# Substitutions in a minibinder against a VapC ribonuclease

The target is a VapC toxin family PIN domain ribonuclease from Acidobacteriota.

Target sequence: MSKWVLDSSAILAALQGEPGAERVEAVIGNSQASAVNIAEVFTKLAEAGQLNKHVLDDFYSLGIEIIDFDTDQARKTAELRPVTKHLGLSLGDRSCLALAMLTKATAVTADGAWKKITFCKVDVIR

Starting binder: LKEIDEILAEAEELESKFLSGEISEEEFVKRMFALIKRAKEYAAKSDEEKAPEFKSFPIFLFLYRMKVKRKKREIERRQ

The predicted pose of the binder on its target:
């Protein structure tokens, strides 16, 4: 059972060696991520011309448990909109938080706006 | 592309030292992050249109490091 749910910015920080990458690397082999956030990460790879079989095989071996986006998550994601509206969180951001709440895990992000979140545990990596 | 070749050679040397136990995992990770920093600095100076692979080099080094760490665990499991 994974204690951490990674959002897209945390995963990208690790992939690109941005500030806080070391903290993500420490937990990445025992983490989960919503398929919505994985789609965002893969979109960035595709835009950079890097979404190919070799990169994907290596990515899958990192140990991130990719969690399908189901109807319970969809409802929780929607319910988070009113309480996060002032933070400007995207659908992907709320999908990450919804998964973290449903699994009682800590959400891991590179986005400092999440420091204001009080309804679940959040680790801001920088 | 001399800088990229030098970074790759150093990464291979660090892998060898780590797998043999000459350096700790902490030291391996620290020095691999220094290589990523060098790669990013070099990419910032380079003409992206002539050598676009420089933008992807940090991702390559990250995935490489994670593969090396996994290989180390497999070696330790066999012993």
């Amino acid at each position: 059972m994974s204690k951490w749910v990674l959002d897209s910015s945390a995963i990208l920080a690790a992939l690109q060696g941005e500030p806080g990458a070391e903290r993500v690397e420490a937990v990445i082999g025992n983490s989960q991520a919503s398929a919505v956030n994985i789609a965002e990460v893969f979109t960035k790879l595709a835009e950079a011309g890097q979404l190919n079989k070799h990169v994907l095989d290596d990515f899958y071996s990192l140990g991130i448990e990719i969690i399908d986006f189901d109807t319970d998550q969809a409802r929780k994601t929607a319910e988070l909109r009113p309480v996060t509206k002032h933070l400007g969180l995207s659908l992907g951001d709320r999908s990450c938080l919804a998964l973290a709440m449903l699994t009682k895990a800590t959400a891991v992000t590179a986005d400092g706006a999440w420091k204001k979140i009080t309804f679940c545990k959040v680790d801001v990596i920088r | 592309l001399k800088e990229i070749d030098e970074i790759l050679a150093e990464a291979e040397e660090l892998e060898s030292k780590f797998l043999s136990g000459e350096i700790s995992e902490e030291e391996f990770v620290k020095r691999m992050f220094a290589l990523i920093k060098r790669a990013k600095e070099y990419a910032a100076k380079s003409d992206e249109e002539k050598a676009p692979e420089f933008k992807s080099f940090p991702i390559f080094l990250f995935l490489y490091r994670m593969k090396v760490k996994r290989k180390k665990r497999e070696i330790e499991r066999r012993q």

Binding was never measured; every structure and outcome here is a computed prediction.

## Trial 1: I to Y at position 59

Q: In the starting binder, our first parent, I59 on helix 3 packs against target L15 and Q16 and shares a backbone hydrogen bond with L15. Is tyrosine an upgrade or a downgrade?

A: A predicted downgrade, so the parent stays. The variant cannot be placed reliably; perhaps the ring is too bulky.

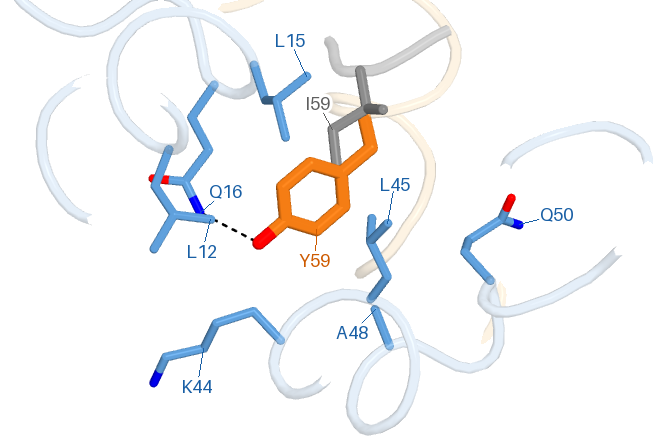
I to Y at position 59, with the old side chain gray, the new one orange, and target residues including L15, Q16 and L45 blue. These views use one predicted model apiece and draw its polar contacts as dashes; some don't hold up in repeat predictions, and the text doesn't count them.

## Trial 2: I to K at position 59

Q: How would lysine, replacing the isoleucine against target L15 and Q16, change the interaction?

A: It is predicted to weaken it and is dropped. No dependable pose emerges, but a charge plausibly suits the target's nonpolar L15 poorly.

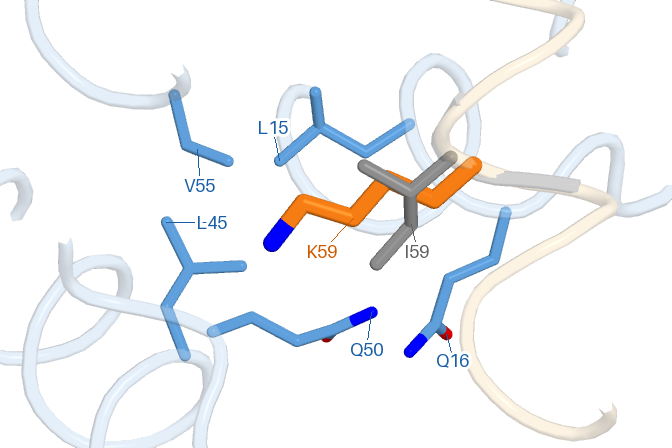
I to K at position 59, overlaid on the parent's pose beside target L15, Q16 and L45.

## Trial 3: I to R at position 59, L to M at 63, K to A at 69

Q: Binder I59 touches target L15 and Q16, L63 touches target D58 and L62, and K69 forms a salt bridge with target E25. A colleague expects poorer binding from replacing them. Is that so?

A: Yes, by prediction, and the parent stays. The pose is uncertain, and no single substitution can be blamed.

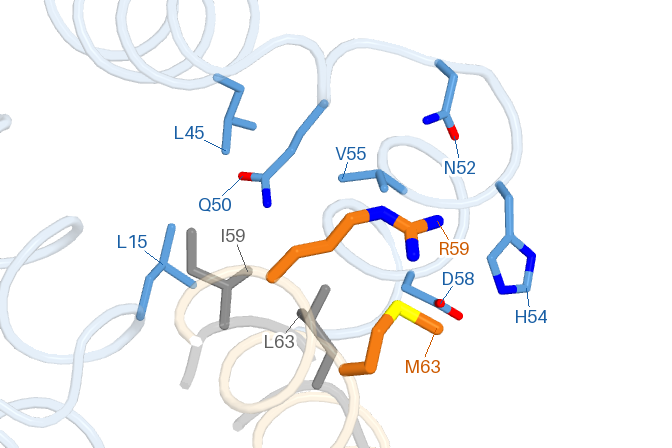
I to R at position 59 and L to M at 63, near target L15, V55 and D58.

## Trial 4: I to F at position 59

Q: Phenylalanine replaces the isoleucine beside target L15 and Q16. Which binds more strongly, variant or parent?

A: The parent is predicted stronger and remains. The variant's contacts are unresolved, but since both residues are hydrophobic, shape probably matters here.

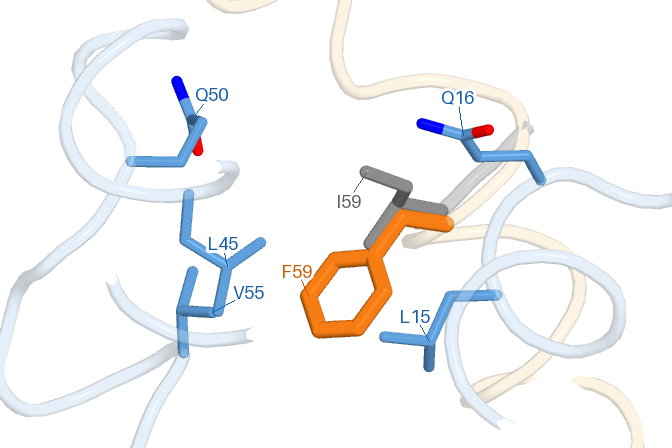
I to F at position 59, near target L15, Q16 and L45.

## Trial 5: S to L at position 56, I to Q at 59, M to N at 66

Q: Along binder helix 3, S56 meets target Q50, I59 meets target L15 and Q16, and M66 meets target E25 and L62. Is replacing them an upgrade or a downgrade?

A: A computed downgrade, not kept. No clear pose results; lost hydrophobic packing may contribute, though the effects cannot be separated.

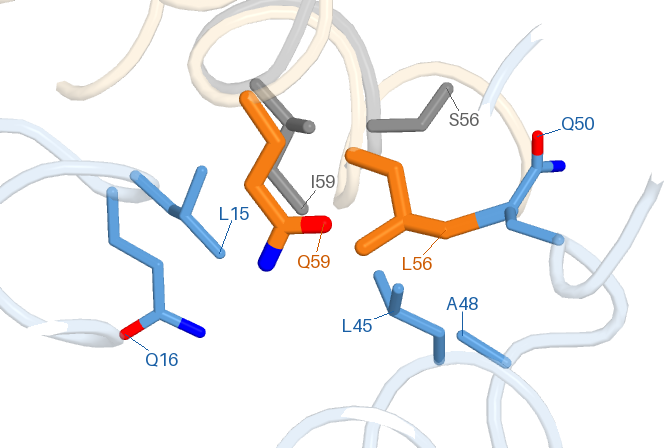
S to L at position 56 and I to Q at 59, near target L15, Q16 and Q50.

## Trial 6: K to R at position 40

Q: K40, on binder helix 2, hydrogen-bonds to the target backbone at Q16 and G17. How would arginine change the interaction?

A: Modelled binding weakens, so lysine stays. Placement is unreliable, but with charge preserved, arginine's broader tip may be the difficulty.

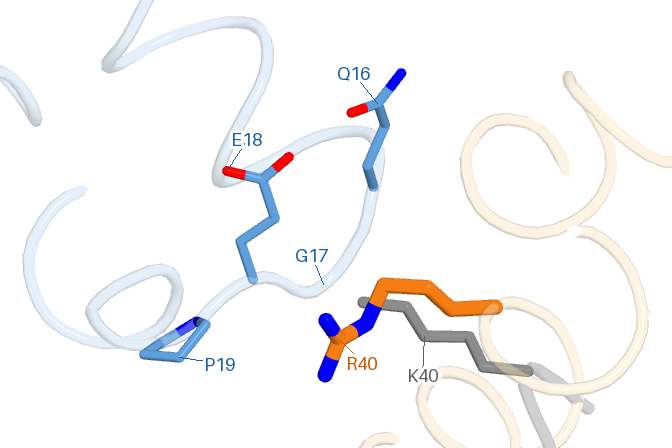
K to R at position 40, near target Q16, G17 and E18.

## Trial 7: S to N at position 56

Q: Binder S56 rests against Q50 in a target loop. Does asparagine bind more poorly, as a colleague thinks?

A: The prediction agrees, and serine stays. Without a trustworthy pose, contacts cannot explain why.

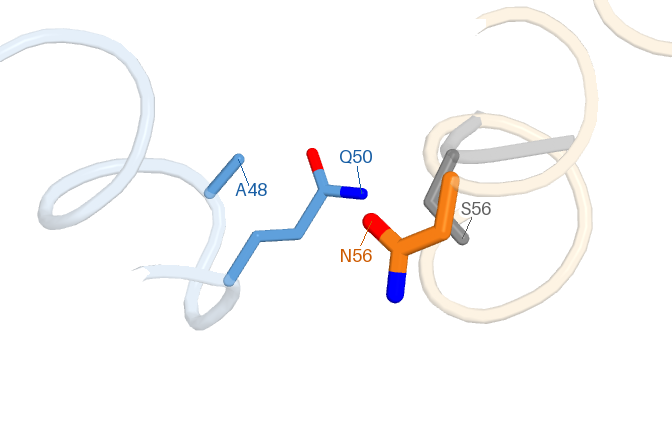
S to N at position 56, near target A48 and Q50.

## Trial 8: K to Y at position 40

Q: Tyrosine replaces the lysine that bonds to the backbone of target Q16 and G17. Which design binds more strongly?

A: The parent, by prediction, so it remains. The variant has no convincing pose; a large ring may fit poorly beside the target loop.

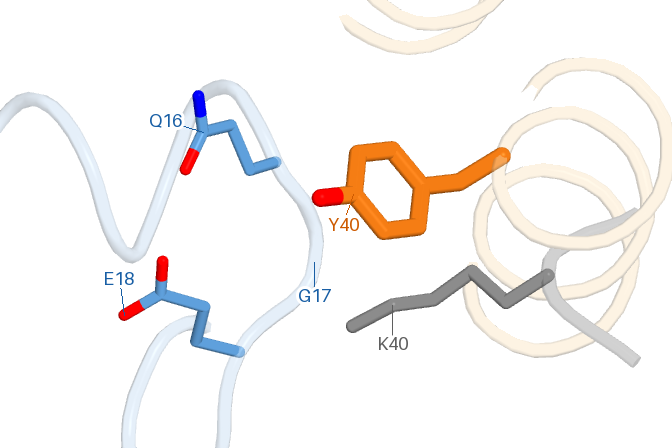
K to Y at position 40, near target Q16, G17 and E18.

## Trial 9: F to R at position 33, I to E at 59, L to I at 63

Q: F33, on binder helix 2, covers target A21 and E22. Binder I59 meets target L15 and Q16, and L63 meets target D58 and L62. Is this set an upgrade or a downgrade?

A: A predicted downgrade, and it is discarded. The contacts are uncertain; burying new charges could be costly, but no substitution is isolated.

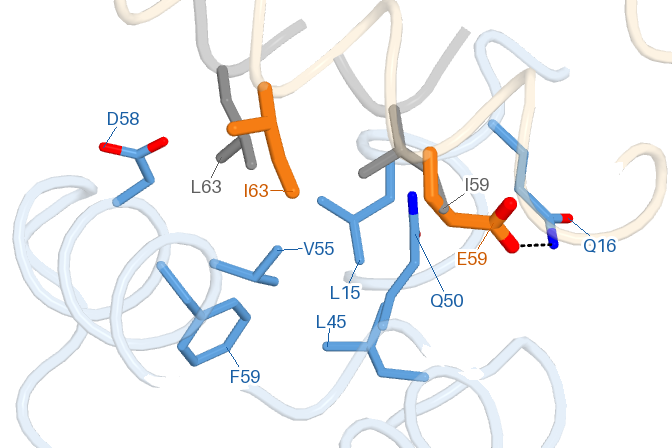
I to E at position 59 and L to I at 63, near target L15, Q16 and D58.

## Trial 10: R to M at position 65

Q: R65, on binder helix 3, forms a salt bridge with target E25. How would methionine change the interaction?

A: It is predicted to strengthen it greatly, and the variant becomes the parent. M65 only grazes target E25, while binder V29 and F33 now pack against that glutamate and M66 loses contact with it. Binder K40 gains packing against target G17. Removing arginine may let helix 2 settle closer, outweighing the salt bridge.

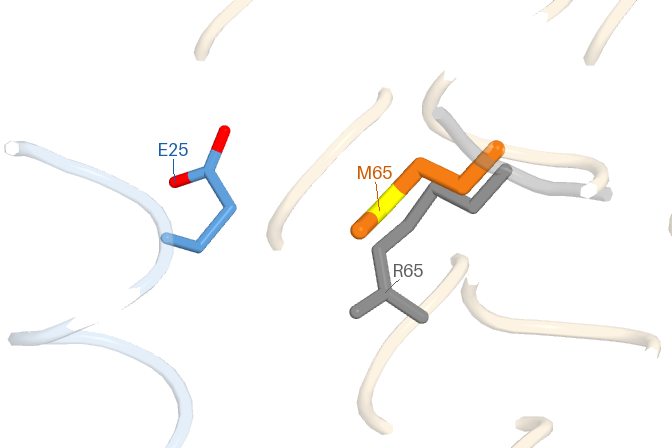
R to M at position 65, beside target E25.

## Trial 11: L to N at position 63

Q: Binder L63 lies against target V55, D58 and L62. A colleague expects asparagine to bind more poorly. Do you agree?

A: Yes, predicted binding is far weaker, so leucine stays. N63 retains only target D58, and despite some gains elsewhere, binder I59 loses its packing against target L15. A polar amide probably covers this hydrophobic patch badly.

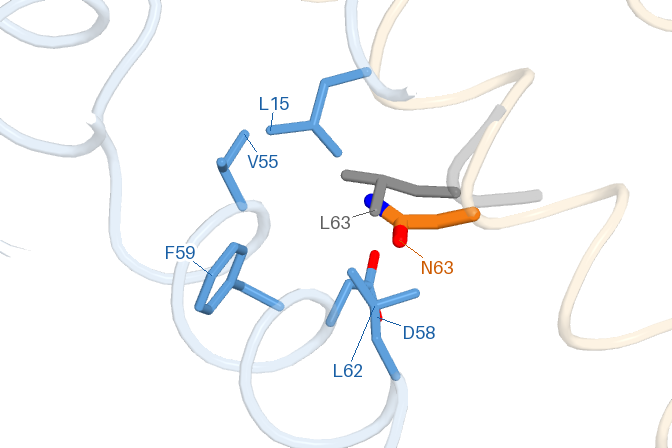
L to N at position 63, near target V55, D58 and L62.

## Trial 12: P to K at position 52, P to I at 58, R to K at 70

Q: On binder helix 3, P52 has no steady contact, P58 skims target L15 and Q16, and R70 packs against target S61 and hydrogen-bonds to its backbone. Which binds more strongly, variant or parent?

A: The variant is predicted far stronger and becomes the parent. I58 packs against target Q16, K52 brushes target A48, and K70 keeps only the hydrogen bond. Binder I59, F62 and L63 gain target Q50, I28 and L15 respectively, while some contacts disappear, including binder K40's bond to target Q16. Replacing prolines may steady the helix, though no substitution earns the credit alone.

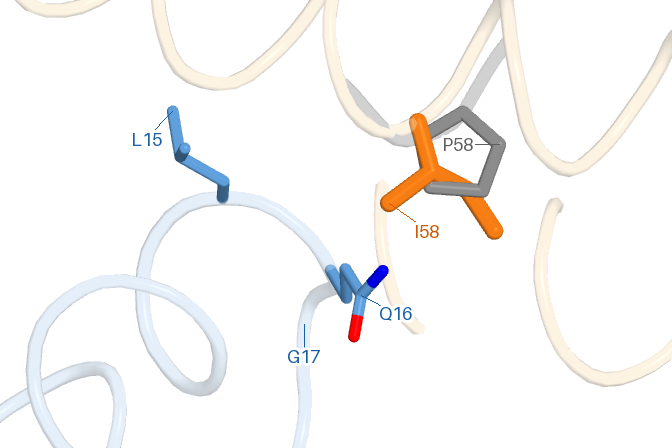
P to I at position 58, near target L15, Q16 and G17.

## Trial 13: S to D at position 56

Q: Binder S56 now scarcely reaches target Q50. Is aspartate an upgrade or a downgrade?

A: Neither; a predicted sideways move, so serine stays. D56 hydrogen-bonds to target Q50, perhaps only repaying the cost of shedding water.

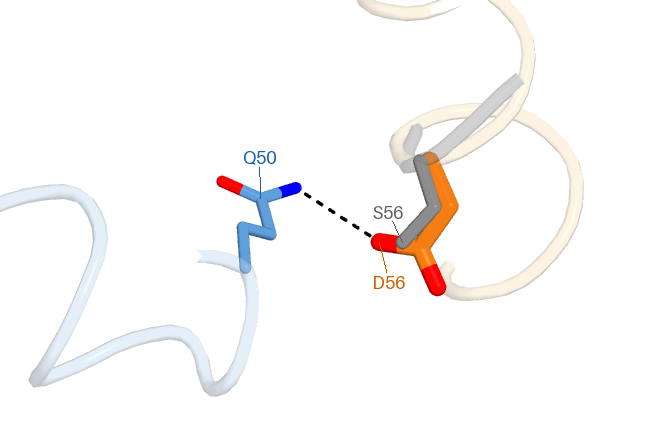
S to D at position 56, beside target Q50.

## Trial 14: L to Q at position 63, K to R at 67, K to I at 70

Q: Binder L63 contacts target L15, V55, D58 and L62. K67 forms a salt bridge with target D58, and K70 bonds to target S61. How would replacing them change the interaction?

A: Computed binding weakens sharply, and the parent stays. No reliable pose emerges. A polar residue at 63 is a suspect, given trial 11, but the other substitutions may contribute.

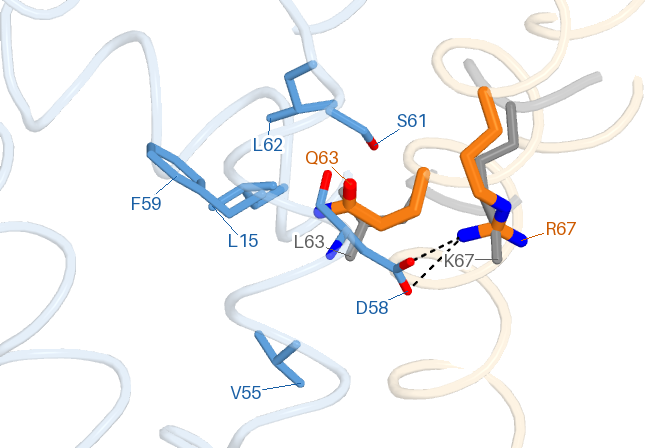
L to Q at position 63 and K to R at 67, near target V55, D58 and L62.

## Trial 15: K to V at position 40

Q: Binder K40 now simply packs against target G17. Is a colleague justified in expecting poorer binding from valine?

A: No, predicted binding is stronger, and this becomes the parent. V40 also touches target G17, so contacts do not explain the gain. A compact side chain may sit more easily there.

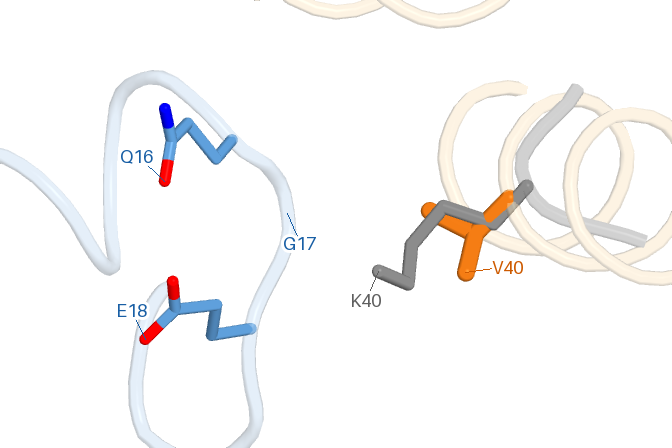
K to V at position 40, near target Q16, G17 and E18.

## Trial 16: I to N at position 58

Q: Binder I58 packs against target Q16. Which binds more strongly, the asparagine variant or the parent?

A: The parent is modelled as stronger and stays. N58 only grazes target L15 and Q16, suggesting that nonpolar packing here is useful.

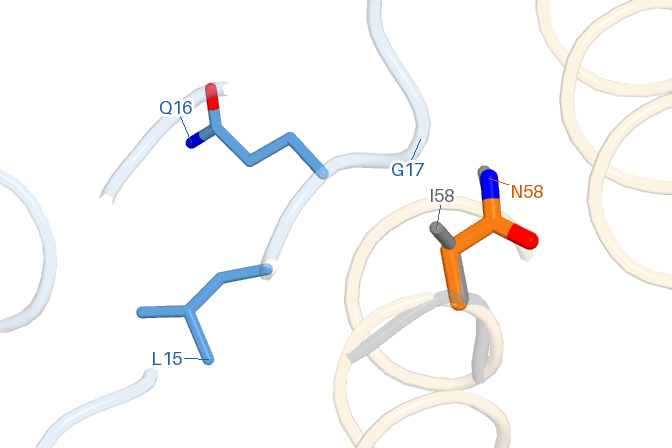
I to N at position 58, near target L15, Q16 and G17.

## Trial 17: K to A at position 52, K to F at 55, I to V at 58

Q: Binder K52 brushes target A48 and Q50, K55 brushes target Q50, and I58 rests on target Q16. Is this set an upgrade or a downgrade?

A: Neither; predicted binding is comparable, and the parent remains. A52 and F55 hardly reach target Q50, V58 keeps target Q16, and binder V40 loses target G17. Valine may stand in for isoleucine, with 52 and 55 too peripheral to matter much.

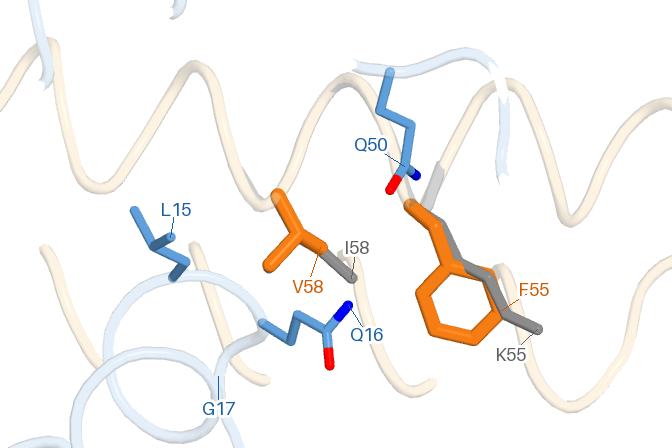
K to F at position 55 and I to V at 58, near target Q16 and Q50.

## Trial 18: I to Y at position 59

Q: In the current parent, I59 packs against target L15 and Q50. How would tyrosine change this interaction?

A: It is predicted to weaken it greatly and is rejected. Y59 touches target L15, Q16 and L45 and hydrogen-bonds to Q16, but binder L63 loses target V55. The ring may gain its contacts by disturbing neighboring packing.

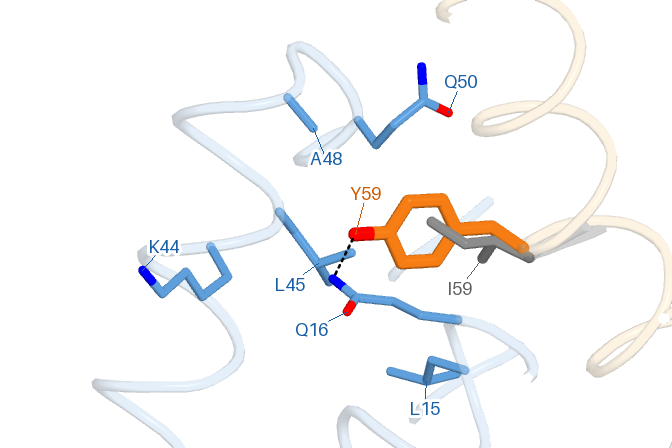
I to Y at position 59, near target L15, Q16, L45 and Q50.

## What this target wants from a binder

The best design comes from trial 15 and is predicted to bind far better than the start. It carries K to V at position 40, P to K at 52, P to I at 58, R to M at 65 and R to K at 70.

Final binder: LKEIDEILAEAEELESKFLSGEISEEEFVKRMFALIKRAVEYAAKSDEEKAKEFKSFIIFLFLYMMKVKKKKREIERRQ

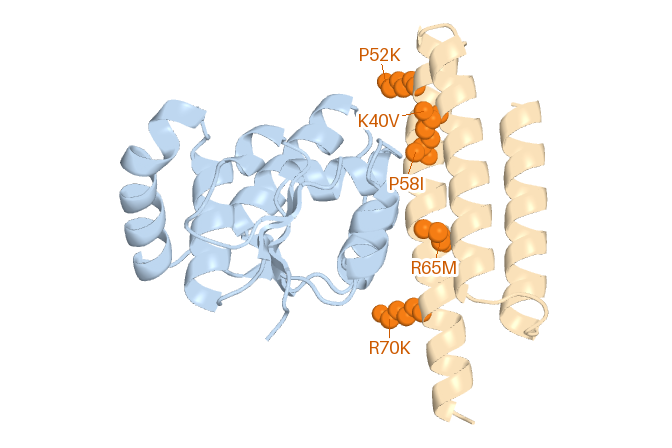
The final complex, with the target pale blue, the binder pale orange and the substituted side chains as orange spheres.

The predictions favor a hydrophobic face on binder helix 3, where I59, F62, L63 and M66 together cover target L15, I28, V55 and L62. They prefer isoleucine at 59, leucine at 63, and a branched nonpolar residue at 58 against target Q16. On helix 2, V29 and F33 meet target E25, and compact V40 suits target G17.

Polar contacts border this face. Binder K37, K67 and K69 form salt bridges with target E22, D58 and E25 respectively, though none is tested alone, and S56 hydrogen-bonds to target Q50. Still, the predictions prefer methionine at 65 to a salt-bridging arginine. They disfavor aromatic rings or lysine at 59, asparagine at 56, 58 or 63, and arginine or tyrosine at 40.